Mutating a minibinder against a bacterial methyltransferase

The target is a class I SAM-dependent methyltransferase from Acetobacteraceae, possibly one domain of the full protein. Its site combines a loop-rich N-terminal stretch with later helices, offering alanine, proline and leucine surfaces bordered by charged side chains.

Target sequence: MEKNTATTGSASAPPTADDGTSQPGGQLNLPAKAFTQASAEPDSAFFASHDPAQLLDLGARTAITALYRTSMPCGGNTLDLMCGADSHLPEDASFQRFSGLDACPELLKRNQALDEGFTQDLNTNWKLPFDDDSQDGVLLCNGLPYLTKPVEVMEEVQRVLKPGAPFIVTFTDRFFPQKAVAIWQALEPAGRVALTKGAMAQAGLVDIDKGEVNPPEDLPGWQDRVHAIIGRAPRC

The binder has 71 residues and meets the site mainly through its β-strands.

Starting sequence: EANDLDIIEDENGDLYRAKLVQLGDGSKVLFLVKDYEDDDGDSVDLYVYELDPDDDDDDDDEVYYQKISVN

All structures and outcomes here are computed rather than measured, with a model's score of the interface judging each mutant. Each is made from, and compared with, the parent sequence, meaning the best design so far. Residues belong to the binder unless labelled as the target's.

1. Q: What do S43F, K67R and S69D do together? S43 on strand 4 grazes target A194, while K67 and S69 on strand 5 have no lasting contact. A: Predicted affinity rises, and this mutant becomes the parent sequence. The binder shifts, with R67 brushing target A17, S22 and P24, D69 brushing target A194, and F43 finding no regular partner. These light contacts neither explain the gain nor single out one mutation.

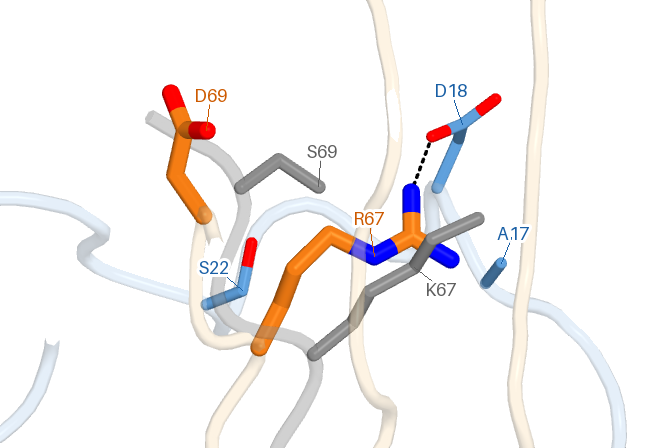
K67R and S69D near target A17, D18 and S22, with old side chains gray, new ones orange and target residues blue. Dashes in these pictures mark polar contacts in a single prediction; the text goes by what most predictions agree on, which may be fewer bonds.

2. Q: How does F31L with D58E fare? F31 on strand 3 rests against target A34, A182, I183 and A186; loop residue D58 is off the interface. A: The mutant is far inferior by the score. L31 misses target A34, and G24 loses its backbone hydrogen bonds to target Q37 and A38. The larger ring probably bridges the site's two segments better, though F31L is not tested alone.

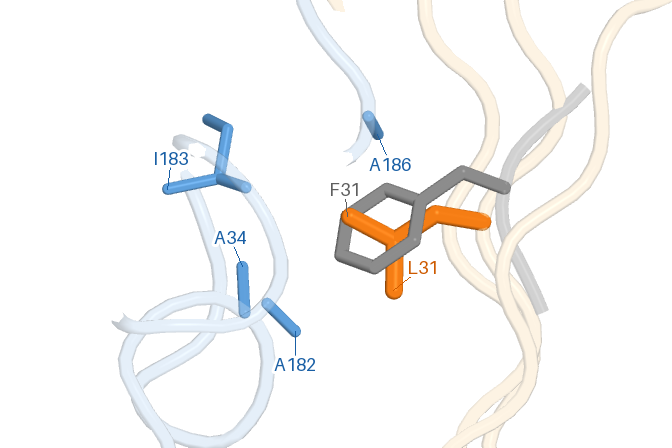
F31L among target A34, A182, I183 and A186.

3. Q: What about D25G, L32F and L51Q? Loop residue D25 forms a salt bridge with target K33, L32 on strand 3 touches target A11, and L51 has no steady partner. A: Predicted affinity falls sharply, and the model cannot place the binder reliably. A lost charge pair, crowding or a disturbed sheet could each be responsible.

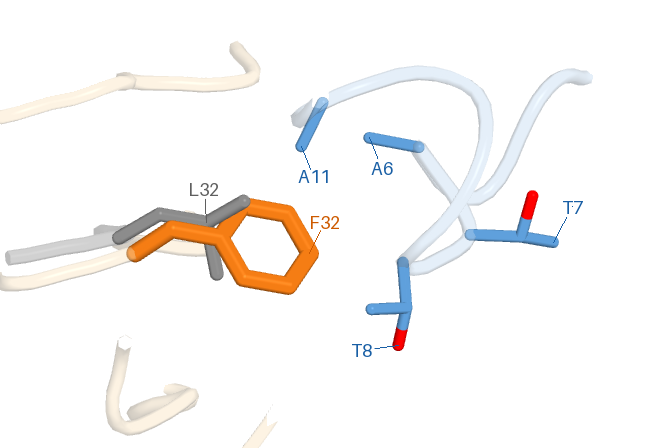
L32F overlaid on the parent's pose, near target A6, T7, T8 and A11.

4. Q: What does R17K change? R17 on strand 2 makes a salt bridge with target E188. A: The mutant is less likely to bind, by the model. Lysine keeps the bridge, but the binder moves and G24 loses its bond to target Q37. Arginine's shape may matter as well as its charge.

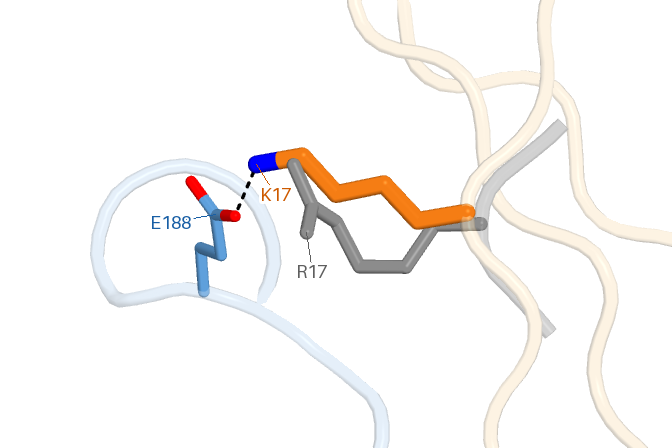
R17K beside target E188.

5. Q: What follows from Y16F? Y16 on strand 2 lightly touches target P15. A: Predicted affinity is about level, so the parent sequence stays. F16 settles against target P14, and the hydroxyl appears dispensable.

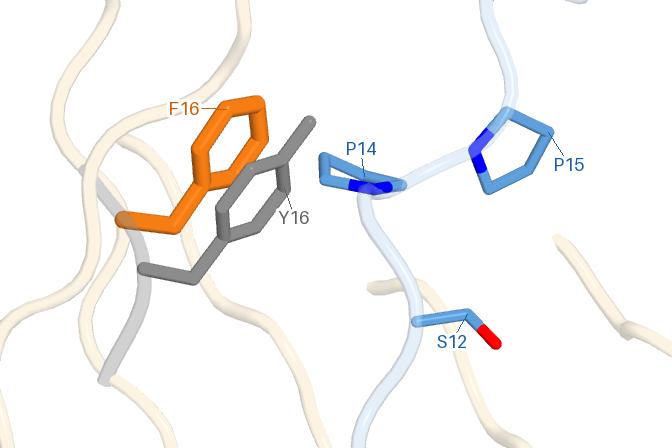
Y16F near target S12, P14 and P15.

6. Q: How do I8V, Q22E and D69S combine? I8 has no lasting target contact, while Q22 and D69 skim target A38 and A194, respectively. A: The mutant is inferior by the score. Those contacts persist, but backbone hydrogen bonds from G24 to target Q37 and from N71 to target K210 disappear. Nothing at the mutated positions explains the drop.

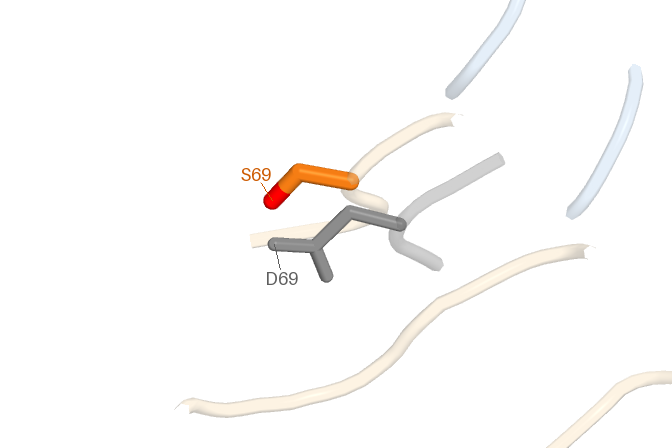
Close-up of D69S on the binder.

7. Q: What happens with Y65N? Y65 on strand 5 brushes target A17, T21, S22 and N29. A: Predicted affinity falls steeply. N65 gains a hydrogen bond to target D19, but the binder shifts and loses the same two backbone bonds. The broad ring may help seat the strand despite its light contacts.

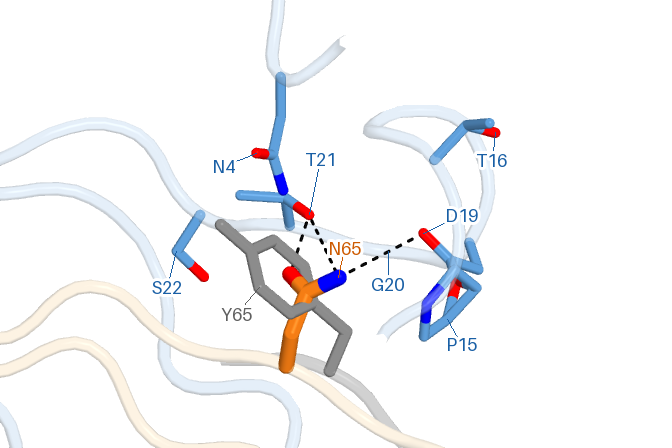
Y65N near target D19, G20, T21 and S22.

8. Q: How does D10N compare? D10 on strand 1 lies against target S12. A: By the model, this mutant is less likely to bind. N10 meets target P14 instead. The side chains are similar in size, so the lost charge may matter, although no salt bridge accounts for it.

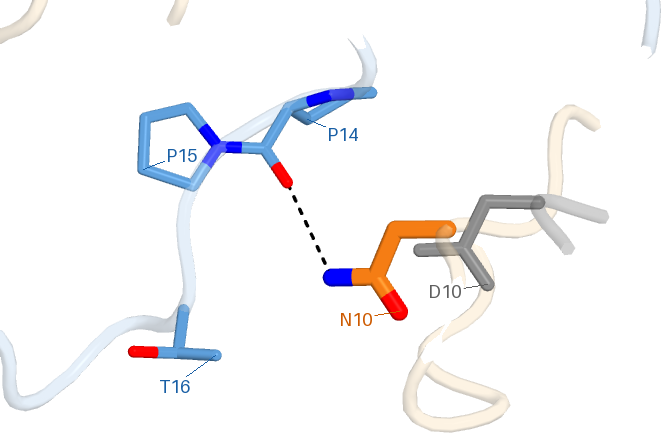
D10N near target P14, P15 and T16, with the old binder overlaid on the new pose.

9. Q: What does V70D do? V70, in the binder's tail, touches target A190. A: Predicted affinity falls. D70 forms salt bridges with target K197 and K210, yet G24 loses its bond to target Q37 and N71 its bond to target K210. The charge pairs may not repay the rearrangement and the cost of shedding water.

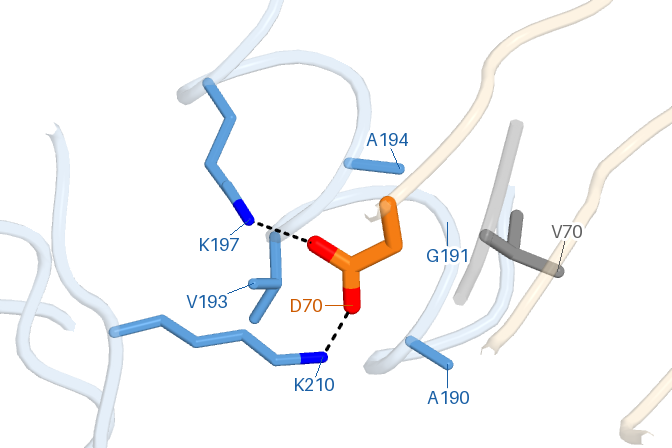
V70D with target A190, A194, K197 and K210.

10. Q: And E50Y? E50 on strand 4 sits against target P31 and K33. A: The mutant is far inferior by the score, with no dependable binding geometry. A flexible acid plausibly suits the neighboring lysine better than a bulky, neutral ring does.

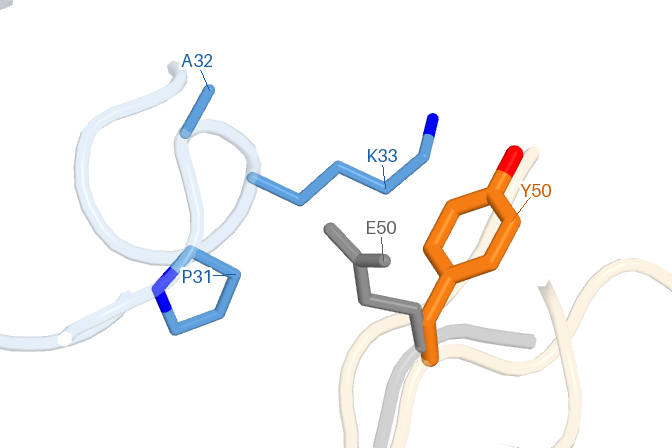
E50Y overlaid on the parent's pose, beside target P31, A32 and K33.

11. Q: What comes of S27E, I68L and V70D? S27 on strand 3 hydrogen-bonds to target K33, I68 on strand 5 contacts target L187 and A194, and V70 touches target A190. A: The score hardly moves, and the parent sequence stands. E27 and D70 form salt bridges with target K33 and K210, respectively, while L68 also reaches target L195. Since V70D alone is unfavorable, one or both companions probably offset it.

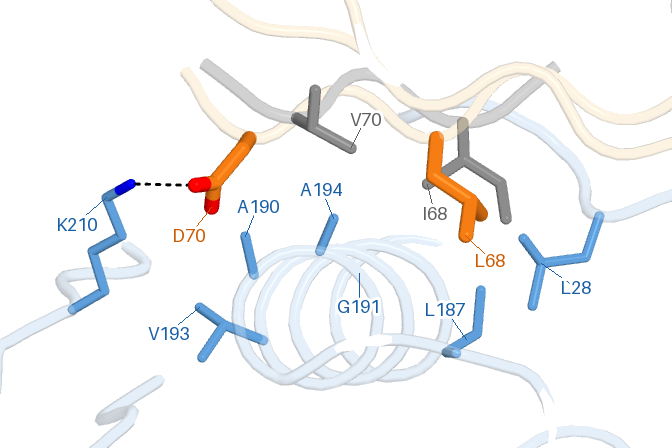
V70D and I68L near target L187, A190, A194 and K210.

12. Q: How do V48K, D56N and D60E fare? V48 on strand 4 leans on target P31; the two loop aspartates lack steady contacts. A: The mutant is much less likely to bind, by the model, and its placement is uncertain. Putting a charge into a nonpolar contact is the likeliest cause, though the loop mutations cannot be excluded.

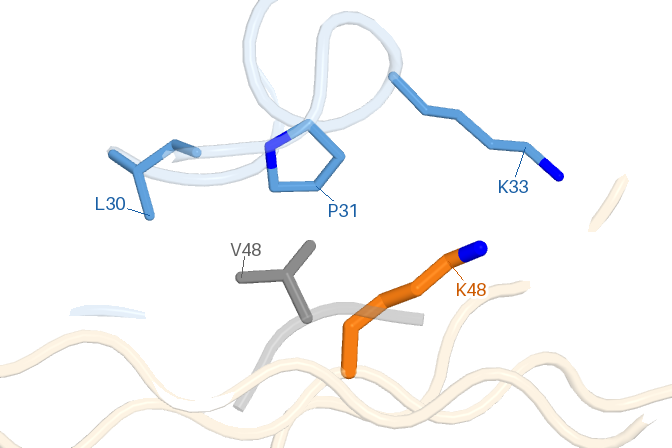
V48K near target L30, P31 and K33.

13. Q: What does I68L do alone? I68 lies against target L187 and A194. A: The mutant is superior by the score and becomes the parent sequence. L68 keeps only target L187, but L46 now meets that residue too, and Y64 meets target L30. Moving the side chain's branch point seems to let the surrounding sheet fit better.

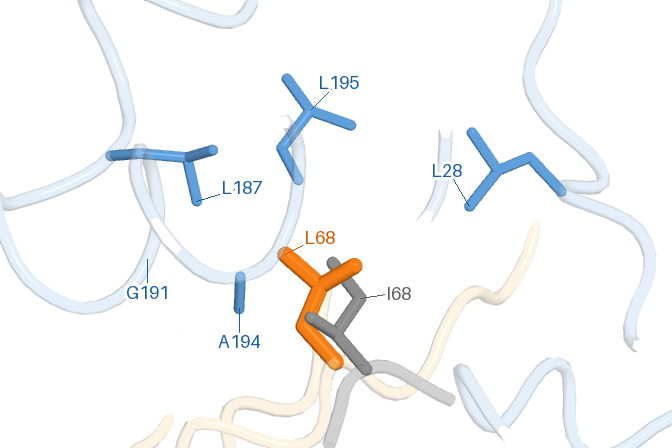
I68L among target L28, L187, A194 and L195.

14. Q: What about G24P with Q66T? Loop residue G24 makes backbone hydrogen bonds with target Q37 and A38. Q66 on strand 5 touches target L28 and L30 and bonds to the backbone of target N29. A: Predicted affinity rises, and both mutations join the parent sequence. P24 nestles against target A38 and A40, T66 retains target L30, and V29 gains target K33. Proline may stiffen the loop and threonine may favor the strand, outweighing the lost hydrogen bonds, but their separate effects are unknown.

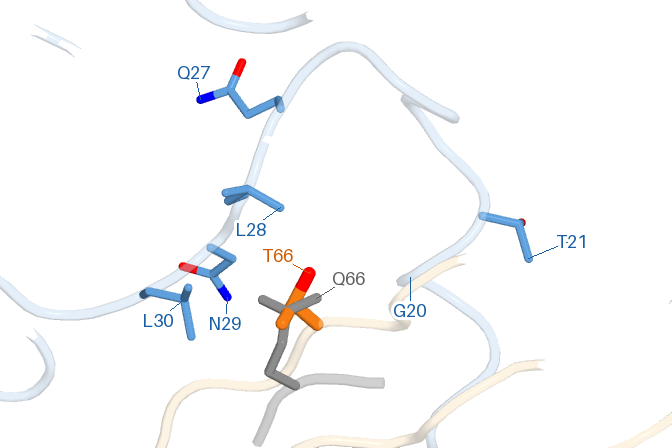
Q66T beside target L28, N29 and L30.

15. Q: What does V70L bring? V70 now makes a backbone hydrogen bond to target K210. A: Predicted affinity is essentially unchanged, so valine stays. L70 keeps the bond and adds contact with target A190, suggesting that extra nonpolar bulk is tolerated without much benefit.

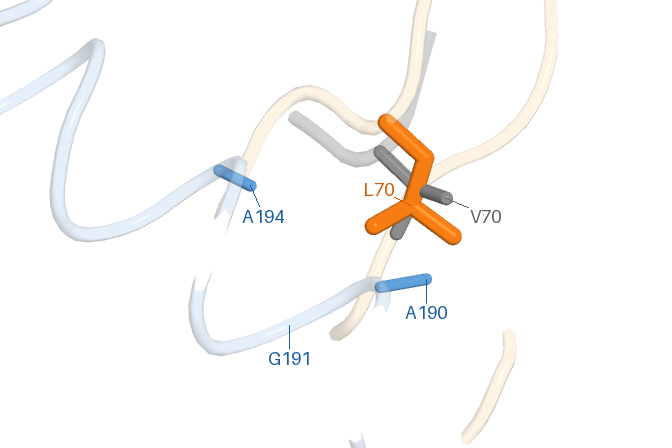
V70L near target A190, G191 and A194.

16. Q: How do V21Y and L23F on strand 2 compare? V21 touches target A182, and L23 touches target K33 and T36. A: The mutant is inferior by the score. Y21 adds hydrogen bonds to the backbone of target Q185 and A186, and F23 keeps leucine's partners, but P24 loses target A38. One or both rings may push the adjoining loop out of position.

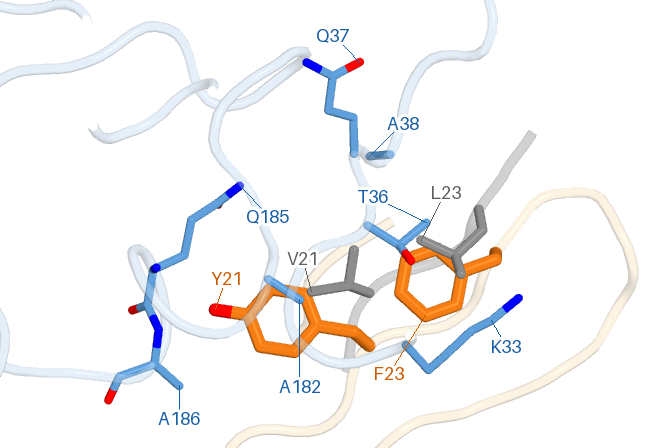
V21Y and L23F near target K33, T36, A38, A182, Q185 and A186.

The best design is mutant 14, which carries G24P, S43F, Q66T, K67R, I68L and S69D. It is far superior to the start by the score, and its interface is confidently predicted.

Final sequence: EANDLDIIEDENGDLYRAKLVQLPDGSKVLFLVKDYEDDDGDFVDLYVYELDPDDDDDDDDEVYYTRLDVN

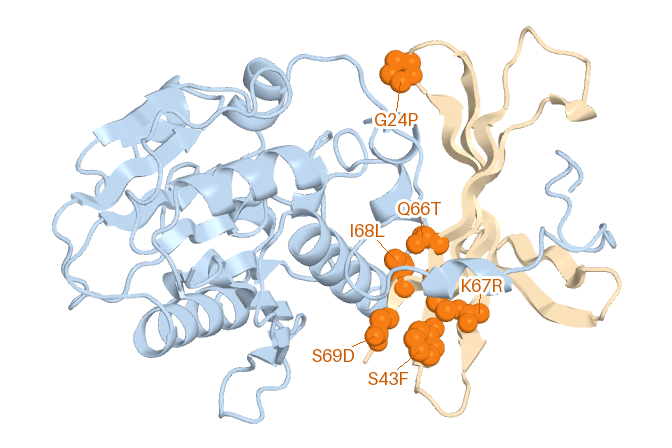
The final complex, with the target pale blue, the binder pale orange and side chains that differ from the start as orange spheres.

Against this target, the predictions favor a closely fitted, mostly nonpolar sheet face. Aromatic F31 spans target A34, A182, I183 and A186, while L46 and L68 cover target L187. Leucine over isoleucine at 68 is the only gain traced to a single mutation. V48, Y64 and T66 line the target's N29 to P31 stretch, and tyrosine is strongly preferred to asparagine at neighboring position 65. P24 and T66 are favored as a pair, as are F43, R67 and D69 as a group.

Around that face, the model prefers arginine at 17 opposite target E188, glutamate at 50 beside target K33, aspartate at 10, and valine or leucine at 70. It disfavors tyrosine at 50 and, on evidence from combined mutations, lysine at 48, leucine at 31 and paired rings at 21 and 23. Extra hydrogen bonds or salt bridges do not reliably raise predicted affinity, so each is best weighed against the contacts lost elsewhere.